Antibody Fv substitutions at a charged, largely helical site on Streptococcus pyridoxal kinase

This site on pyridoxal kinase from Streptococcus poses a mixed chemical problem. Lysine, arginine, aspartate and glutamate lie among leucines and aromatic rings, so a binder must cover nonpolar surface while accommodating charges of both signs. All structures and binding effects described here are predicted by computation, and none is measured in the laboratory.

Target sequence, possibly one domain of the enzyme: MGDNGRLYQGFDRDYVEAMKDFCQQADVIIPNLTEAALLTGSPYLEEGSYDMTTIENLLRNLSRLGPRKVILTGISFETEKIGLAYFDKETNQVIYRMRKRYQSHFYGSGDLLMAILSAGYFHNLDFLKVCDLALDFLNKVLLFTLSSGRPLKYGLCYEPYIGYLFNGINELLEEKNEK

Starting Fv: VH: EVKLEESGGGLVQPGGSMKLSCAASGFTFSGFIMDWVRQSPEKGLEWVAEIINPGDNLAIHYAESVKGRFTVSRDDSKSSVYLQMNSLRAEDTGIYYCSGDQFPYWGQGTLVTVSA VL: QVVLTQSPGIMSASPGEKVTITCSASSSLDYMYWFQQKPGTSPKLWIYSTYLKASGVPARFRGSGSGTSYSLTISRMEAEDAATYYCQQEDSDPLTFGGGTKLEIK

Modelled complex:
Amino acid sequence: MGDNGRLYQGFDRDYVEAMKDFCQQADVIIPNLTEAALLTGSPYLEEGSYDMTTIENLLRNLSRLGPRKVILTGISFETEKIGLAYFDKETNQVIYRMRKRYQSHFYGSGDLLMAILSAGYFHNLDFLKVCDLALDFLNKVLLFTLSSGRPLKYGLCYEPYIGYLFNGINELLEEKNEK
Amino acid sequence: EVKLEESGGGLVQPGGSMKLSCAASGFTFSGFIMDWVRQSPEKGLEWVAEIINPGDNLAIHYAESVKGRFTVSRDDSKSSVYLQMNSLRAEDTGIYYCSGDQFPYWGQGTLVTVSA
Amino acid sequence: QVVLTQSPGIMSASPGEKVTITCSASSSLDYMYWFQQKPGTSPKLWIYSTYLKASGVPARFRGSGSGTSYSLTISRMEAEDAATYYCQQEDSDPLTFGGGTKLEIK
């Protein structure tokens, strides 16, 4: 896995090709900009170098790998906001979800975001609402972790917010069951 | 259980000063974003100030109506947040709440009356 | 700053009646919060992330909306729902509240 458009030590082109093969079989992929660049063979998009049209093109190119749904993470169009772009091949819709930015980089939050979105997918929840819950939850966790003085390398302090997350998931489950 | 308790309100003349305190218990205070929100019959709920303590990046924000007159601070060793209010005006009259973790936690409020 | 305009300012509803309170934003937002306040008490977080009920909030409450238009709906009014409801946004600085909607029981 790479960062800022660069491959980490120990990764090679065979690893990237394996990721492409996996994406062809996946229904949903959740790449960051580095992964997206590697998967599409395109240049890494630096902050400030892209607009919504650029992101839409990238999302459609990622969808051509096979997945029905693509969630591109770490999107920022202005310095105060960061979030995700969602593309659904079936509806041909691109939707953005942005939140306040407290850190220039989402260390550790990508795995947690993936876990929440996967749980929502597994339970067939309204995926955009799961995205909204995940972003709200992650911002609270990130801010708490930063405010507590815990180094980010030790991971996010999500434990105080587990109840908040579970309440949100249960609400979405109740909403689904009403239909 | 998180518990917030405001104190320090009362009657004050226009142009005067007052310091409000908010004591927290039942959780790790240092990880909370803390806010002051006031309420009056004329204006309803009005956000006043926020203090975030993200390590070396202390962030303090004020509503435009109080900027330059009010100062928010915190003492994590005492699990407390403070609001120093100077150059008070009649329009500052209201119930002042402290709130934590971006609004699930609220104190009971303390009344500030600014009147000649 | 983002101005939140609630409508109506005051309303009455009979038990069992469907109630809808609206909150209009002066610019586009991504999410909305709602608070309930009864006389003599502090506000309580009621809805977060536009549509998620806070712990202990009855199932009859539902939040919805996007962009500049948000609403809080009570599917069947109960006497205990009489209160003032405030919308609030923290999506754009500075944080702002709506003017409130006082909901009374008939």
């Amino acid at each position: 896995m790479g960062d800022n458009g660069r491959l980490y030590q120990g990764f090679d082109r065979d690893y990237v090709e394996a990721m492409k093969d996996f994406c062809q079989q996946a229904d949903v992929i959740i790449p960051n900009l580095t992964e997206a660049a590697l998967l599409t063979g395109s240049p890494y998009l630096e902050e400030g170098s892209y607009d919504m049209t650029t992101i839409e093109n990238l999302l459609r190119n990622l969808s051509r790998l096979g997945p029905r749904k693509v969630i591109l993470t770490g999107i920022s169009f202005e310095t105060e906001k960061i979030g995700l772009a969602y593309f659904d091949k079936e509806t041909n819709q691109v939707i953005y979800r942005m939140r306040k930015r407290y850190q220039s980089h989402f260390y550790g939050s990508g795995d947690l975001l993936m876990a929440i979105l996967s749980a929502g997918y597994f339970h067939n929840l309204d995926f955009l609402k799961v995205c909204d819950l995940a972003l709200d939850f992650l911002n609270k966790v990130l801010l708490f972790t930063l405010s507590s003085g815990r180094p980010l390398k030790y991971g996010l302090c999500y434990e105080p917010y587990i109840g908040y997350l579970f309440n949100g998931i249960n609400e979405l489950l109740e909403e689904k069951n009403e239909k | 259980e998180v518990k917030l308790e405001e104190s320090g309100g009362g009657l004050v003349q226009p142009g005067g000063s007052m310091k409000l305190s908010c004591a927290a218990s039942g959780f790790t205070f240092s990880g909370f974003i803390m806010d002051w929100v006031r309420q009056s019959p004329e204006k309803g709920l009005e956000w006043v100030a926020e203090i975030i303590n993200p390590g070396d990046n202390l962030a303090i924000h004020y509503a435009e109506s109080v900027k330059g007159r009010f100062t928010v601070s915190r003492d994590d060793s005492k699990s407390s947040v403070y609001l120093q209010m100077n150059s008070l005006r009649a329009e500052d009259t209201g119930i002042y709440y402290c709130s934590g973790d971006q609004f699930p936690y609220w104190g009971q409020g303390t009344l500030v009356t600014v009147s000649a | 700053q983002v101005v939140l305009t609630q409508s109506p300012g005051i309303m009455s509803a009979s038990p069992g009646e469907k109630v809808t309170i609206t909150c209009s934003a002066s610019s586009s937002l991504d999410y909305m919060y709602w608070f309930q306040q009864k006389p003599g008490t502090s506000p309580k977080l009621w809805i977060y992330s536009t549509y998620l009920k806070a712990s202990g909030v009855p199932a009859r409450f539902r939040g919805s909306g996007s962009g500049t238009s948000y609403s809080l709906t009570i599917s069947r009014m109960e006497a205990e729902d009489a209160a003032t409801y405030y919308c609030q946004q923290e999506d754009s600085d500075p944080l702002t509240f709506g003017g409130g909607t006082k909901l009374e029981i008939k």

Numbering is sequential along each chain. Binder residues are marked VH or VL, and unmarked residues belong to the target. Each mutant is made from, and compared with, the best design so far.

1. VH G31A + VL Y51D has a strongly negative predicted effect. VL Tyr51 in CDR-L2 originally rests against Lys129 and Asp132, with hydrogen bonds to the Lys129 backbone and to Asp132, while VH Gly31 in CDR-H1 only grazes the target. The mutant yields no reliable model of the complex. Replacing a ring with a carboxylate beside Asp132 is a plausible cause, but the substitutions are not separated.

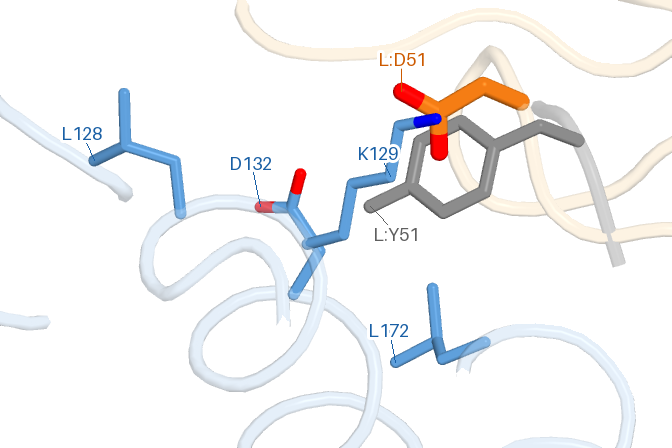
VL Y51D near target Lys129 and Asp132, with the old side chain gray, the new one orange and target residues blue. Dashes in these pictures mark polar contacts in a single prediction; the text follows the consensus of the predictions, so the two can differ.

2. With VL Y51M + L52H, computed binding goes down sharply. The starting VL Leu52 lies against Leu133 and Leu172, and the mutant cannot be placed with confidence. Histidine may be too polar for these leucines, and methionine lacks the hydroxyl of VL Tyr51. Either could contribute.

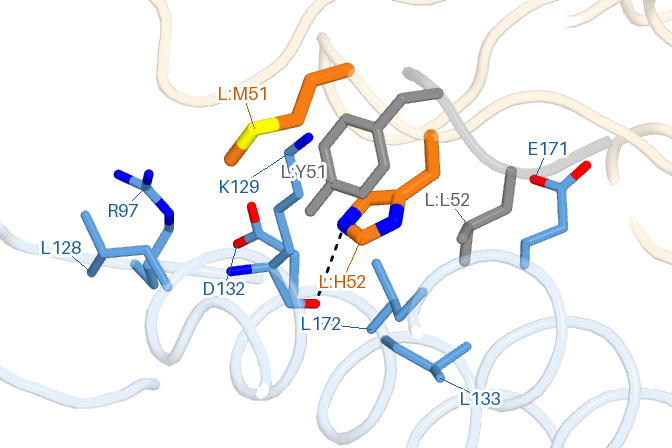
VL Y51M + L52H near target Lys129, Asp132, Leu133 and Leu172.

3. VL L52F is predicted to strengthen binding. Phenylalanine keeps the contacts with Leu133 and Leu172 and extends to Lys129, Gly168 and Glu171. The larger ring probably covers this helical patch more completely, outweighing the loss of the VL Tyr51 hydrogen bond to Asp132 and the VL Arg62 salt bridge to Glu178. This mutant becomes the best design so far.

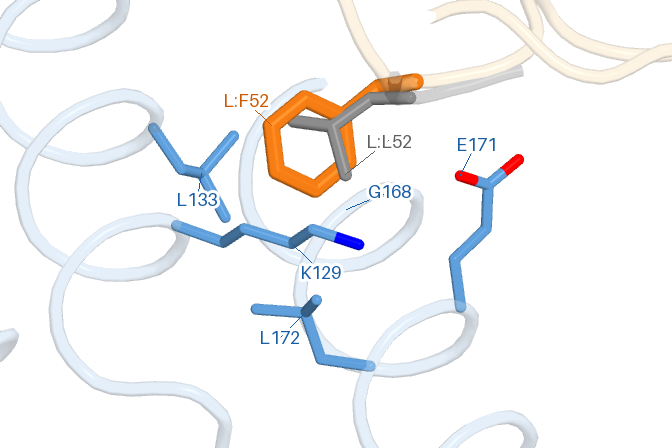
VL L52F among target Lys129, Leu133, Gly168, Glu171 and Leu172.

4. For VL F52S, predicted affinity decreases greatly. No dependable binding pose emerges once the ring is removed. Serine is small and polar, and presumably leaves Leu133 and Leu172 uncovered. Since this is the only substitution, the result points to VL position 52 as an anchor.

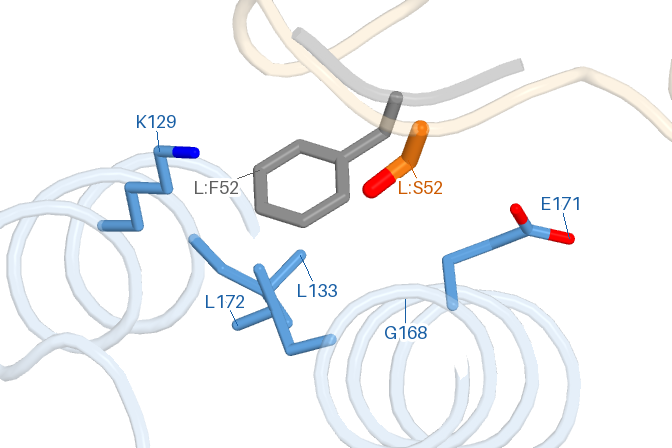
VL F52S near target Leu133, Gly168 and Leu172.

5. VL Y48D + Y51D is predicted to weaken binding severely. Framework residue VL Tyr48 had been packing against Tyr164 and hydrogen-bonding to Asn167 and the backbone of Tyr164 and Gly168, while VL Tyr51 lay against Lys129. The mutant's placement is uncertain. Lost ring packing and added negative charge near Asp132 and Asp136 are both possible causes.

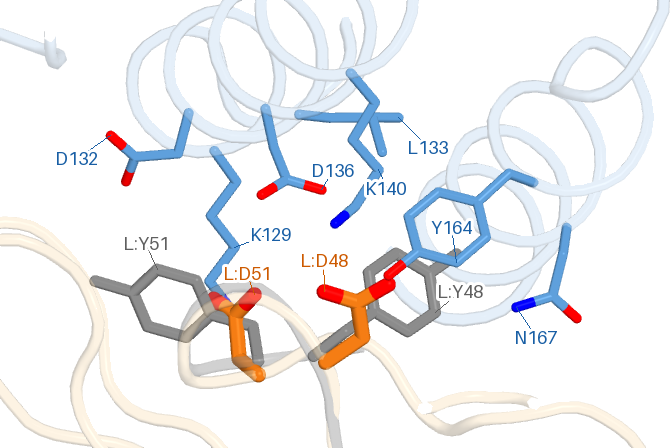
VL Y48D + Y51D, overlaid on the earlier design's pose, near target Lys129, Asp132, Asp136 and Tyr164.

6. The predicted effect of VL F52L + D93L is strongly negative. VL Leu52 falls back to touching Leu133 and Leu172, undoing the earlier gain in coverage. In CDR-L3, VL Asp93 gives up its salt bridge to Lys100, which leucine hardly reaches. Both losses probably matter, although the share due to the salt bridge is unknown.

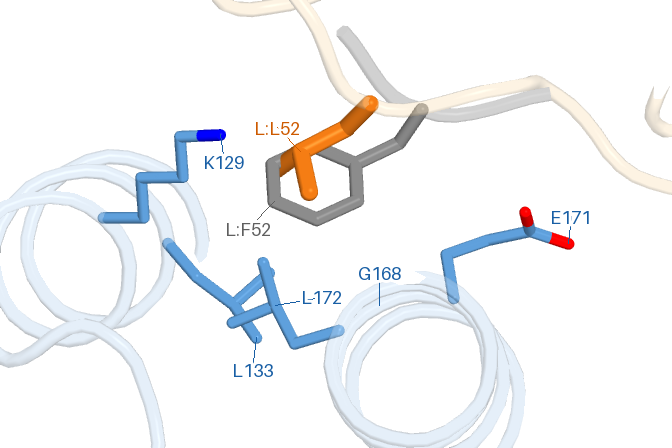
VL F52L near target Lys129, Leu133, Gly168, Glu171 and Leu172.

7. With VH Q102K + P104D in CDR-H3, computed binding goes up. VH Pro104 had no persistent contact, whereas its replacement forms a salt bridge with Lys140, as VH Asp101 now also does. VH Lys102 replaces a marginally contacting glutamine and sits near the like charge of Lys100, and VL Tyr48 loses hydrogen bonds. Charge pairing at Lys140 is the likeliest benefit, though neither substitution is tested alone. Both are carried forward.

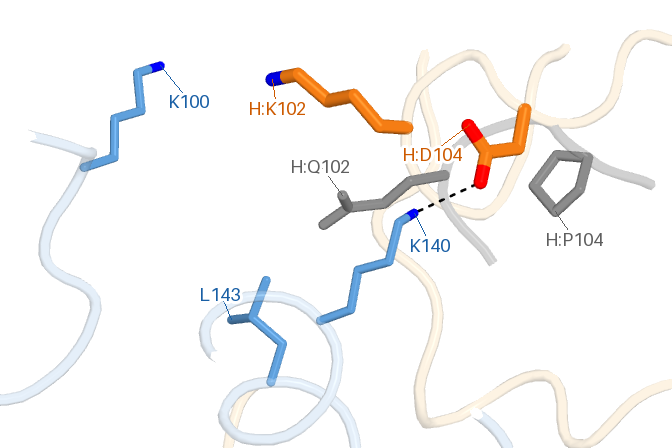
VH Q102K + P104D near target Lys100, Lys140 and Leu143.

8. VL K53R leaves predicted affinity essentially unchanged. Arginine reproduces the lysine's packing, backbone hydrogen bond and salt bridge with Glu171, and also pairs with Glu174. Either cation seems adequate here, and the extra pairing brings no clear advantage. VL Lys53 stays.

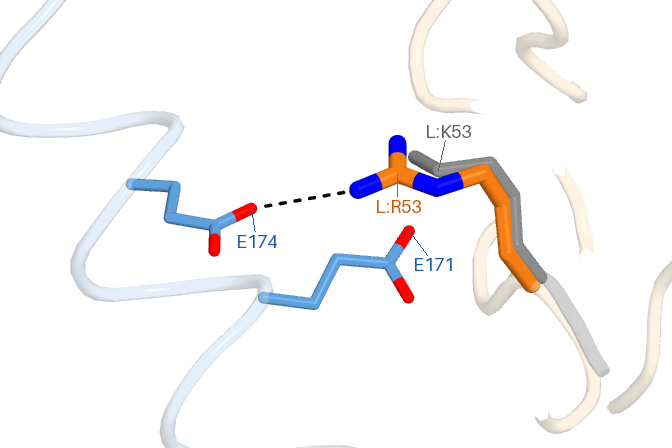
VL K53R beside target Glu171 and Glu174.

9. The predicted effect of VH G31T is neutral. Threonine packs against Phe144, which glycine only brushed, but the VH Ser30 backbone loses its hydrogen bond to Ser147. These changes may cancel, and glycine is retained. Room for threonine also suggests that VL Y51D, rather than VH G31A, drove the loss in mutant 1.

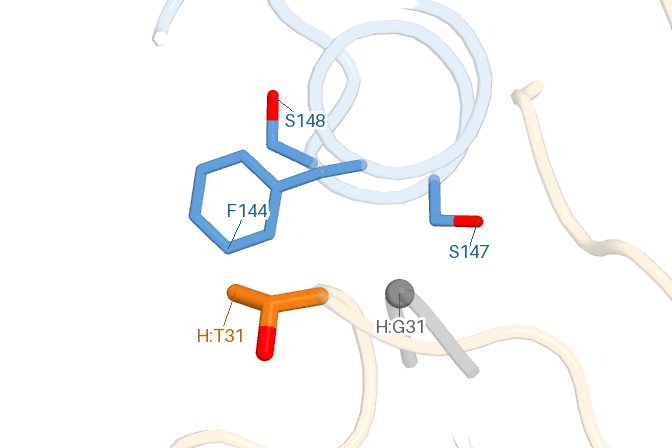
VH G31T near target Phe144, Ser147 and Ser148.

10. VL F52N + D91Y is predicted to weaken binding greatly. Asparagine only skims the patch that VL Phe52 covered. In CDR-L3, VL Tyr91 keeps the backbone hydrogen bond to Lys81 but trades the aspartate's salt bridge for packing on Lys81 and Met98. Given the result with serine, losing the ring at VL position 52 is probably the main cost.

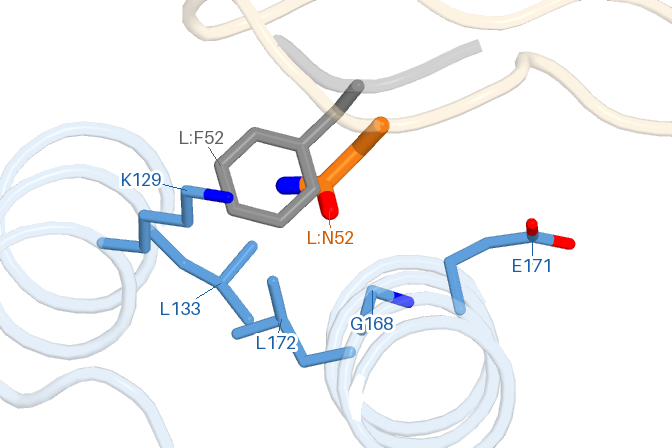
VL F52N near target Lys129, Leu133, Gly168 and Leu172.

11. Computed binding holds about steady with VL S49D. This CDR-L2 serine hydrogen-bonds to both Arg99 and Asp136. Aspartate forms a salt bridge with Arg99 but presses against the like charge of Asp136, so attraction and repulsion may offset each other. The serine is kept.

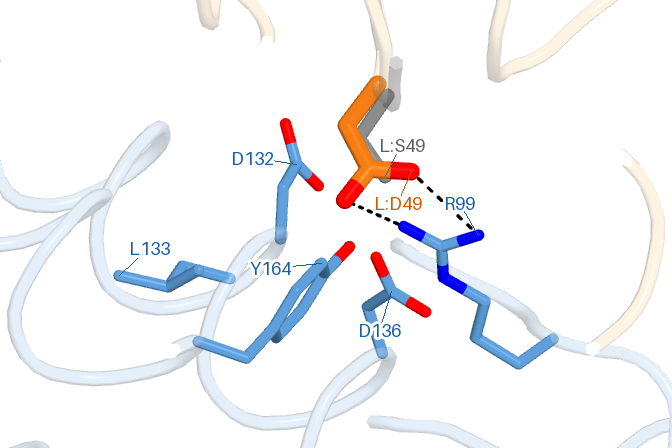
VL S49D near target Arg99 and Asp136.

12. Predicted affinity decreases with VL Y31F. The CDR-L1 tyrosine lies against Arg99, and phenylalanine keeps that contact while adding Arg97 and Asp132. Elsewhere, the VL Asp91 salt bridge and the VH Ser30 hydrogen bond disappear, but each is also lost in neutral mutants, so the contacts do not fully explain the decline. The hydroxyl may suit these charged surroundings, as it hydrogen-bonds to Arg99 and Asp132 in mutant 11.

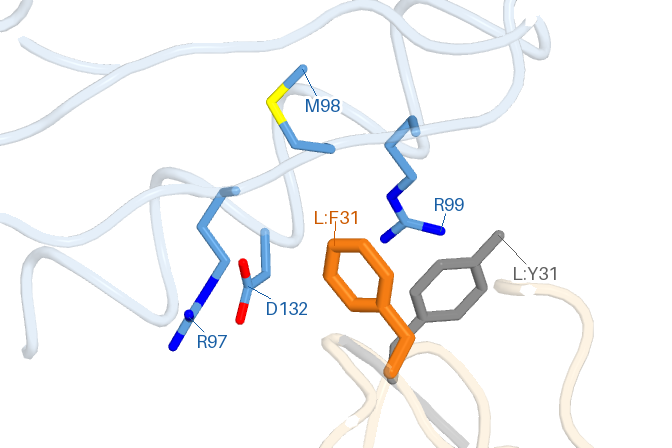
VL Y31F near target Arg97, Met98, Arg99 and Asp132.

13. VL Y33P + Y51T makes little difference to computed binding. VL Tyr33 in CDR-L1 is by now only weakly engaged with Arg99 and Asp136, and proline makes no lasting contact. VL Thr51 still packs on Lys129, so a ring is apparently not essential there when VL Phe52 is present. Neither substitution is adopted.

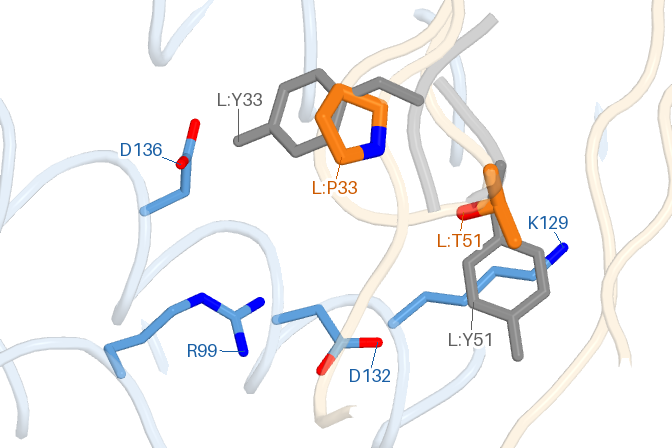
VL Y33P + Y51T near target Arg99, Lys129, Asp132 and Asp136.

14. VL E90Q has no appreciable predicted effect. Glutamate and glutamine at this CDR-L3 position both make only slight contact with Lys100, which probably explains why the charge matters little. The glutamate remains.

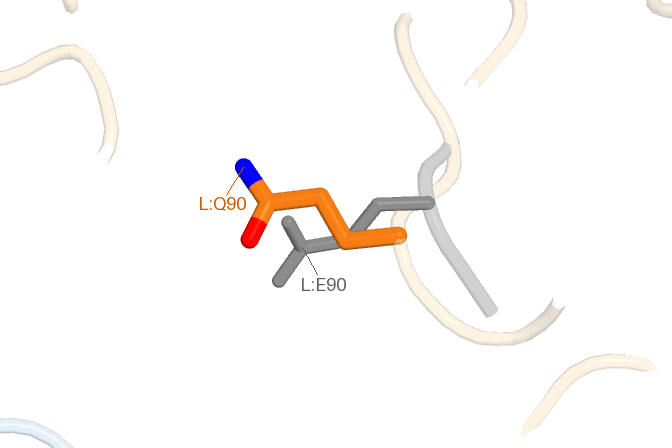
VL E90Q, with no target residue close enough to be drawn.

15. For VH S30A + VL Y51W, the predicted effect is positive. Where VL Tyr51 packed only on Lys129, tryptophan also packs against Asp132 and hydrogen-bonds to it. VH Ala30 lacks the serine's backbone hydrogen bond to Ser147 and makes little contact. The broad indole with its NH donor is the more likely source of the gain, though it is not tested alone. Both substitutions enter the best design so far.

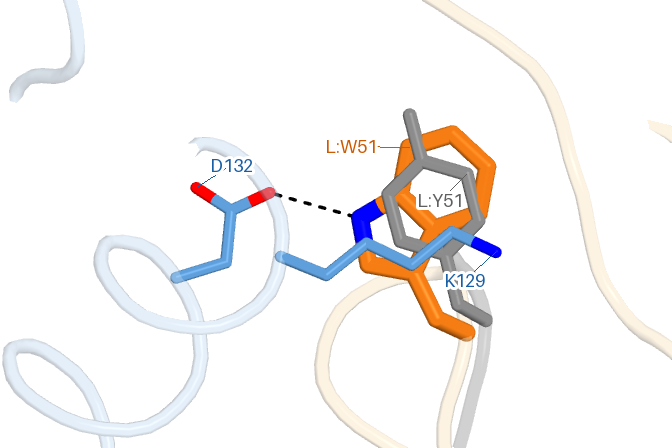
VL Y51W beside target Lys129 and Asp132.

16. With VH A30P + VL D30R, computed binding goes down steeply. VL Asp30 in CDR-L1 hydrogen-bonds to the Met98 backbone, and arginine loses this bond while bringing positive charge toward Lys81 and Arg97. The VL Asp91 salt bridge to Lys81 and the VL Ser49 hydrogen bond to Asp136 also go. VH Pro30 stays peripheral, like the alanine, so the charge reversal is the likelier cause, although proline could distort its loop.

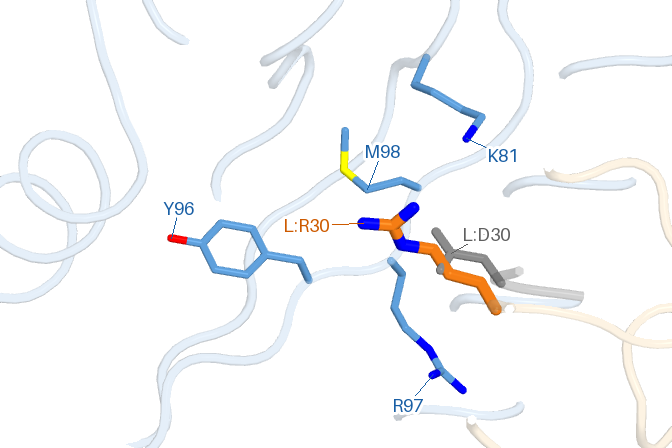
VL D30R near target Lys81, Tyr96, Arg97 and Met98.

The best design overall is mutant 15, which carries VH S30A + Q102K + P104D and VL Y51W + L52F. Its interface is modelled with confidence, and its predicted binding is far stronger than that of the starting Fv.

Final Fv: VH: EVKLEESGGGLVQPGGSMKLSCAASGFTFAGFIMDWVRQSPEKGLEWVAEIINPGDNLAIHYAESVKGRFTVSRDDSKSSVYLQMNSLRAEDTGIYYCSGDKFDYWGQGTLVTVSA VL: QVVLTQSPGIMSASPGEKVTITCSASSSLDYMYWFQQKPGTSPKLWIYSTWFKASGVPARFRGSGSGTSYSLTISRMEAEDAATYYCQQEDSDPLTFGGGTKLEIK

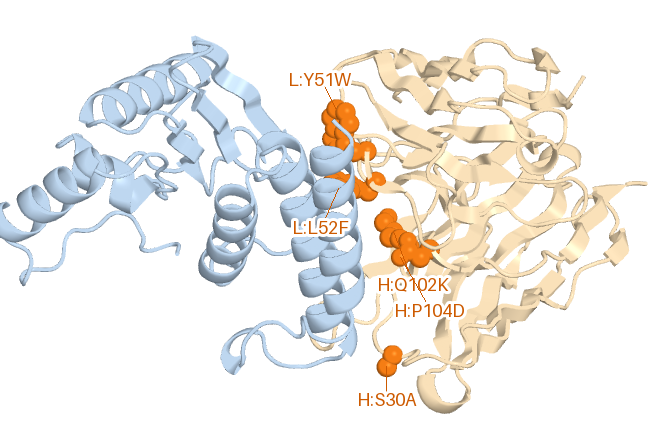
The final complex, with the target pale blue, the binder pale orange and side chains that differ from the start shown as orange spheres.

Against this target, the predictions most clearly favor a large nonpolar ring at VL position 52, covering Leu133, Gly168 and Leu172. Phenylalanine outperforms leucine, and every mutant with a polar residue there fares badly. At VL position 51, tryptophan appears to suit Lys129 and Asp132, while threonine seems tolerated. Tyrosine is preferred to phenylalanine at VL position 31, against Arg99. VL Tyr48 on Tyr164, VH Ile33 on Leu143 and VH Pro54 on Leu146 supply further packing, although their individual contributions are untested.

Around this packing, the predictions favor complementary polar groups: VH Asp101 and Asp104 at Lys140, VL Asp91 at Lys81, VL Asp93 at Lys100, VL Asp30 at the Met98 backbone, and lysine or arginine at VL position 53 for Glu171. Neutral VL Ser49 suffices between Arg99 and Asp136, and the changes tried at VH position 31 alone and VL position 90 offer no gain. The main thing to avoid is a small or polar side chain at VL position 52. On the weaker evidence of paired substitutions, the predictions also disfavor aspartate at VL positions 48 and 51, arginine at VL position 30, and loss of the acid at VL position 93.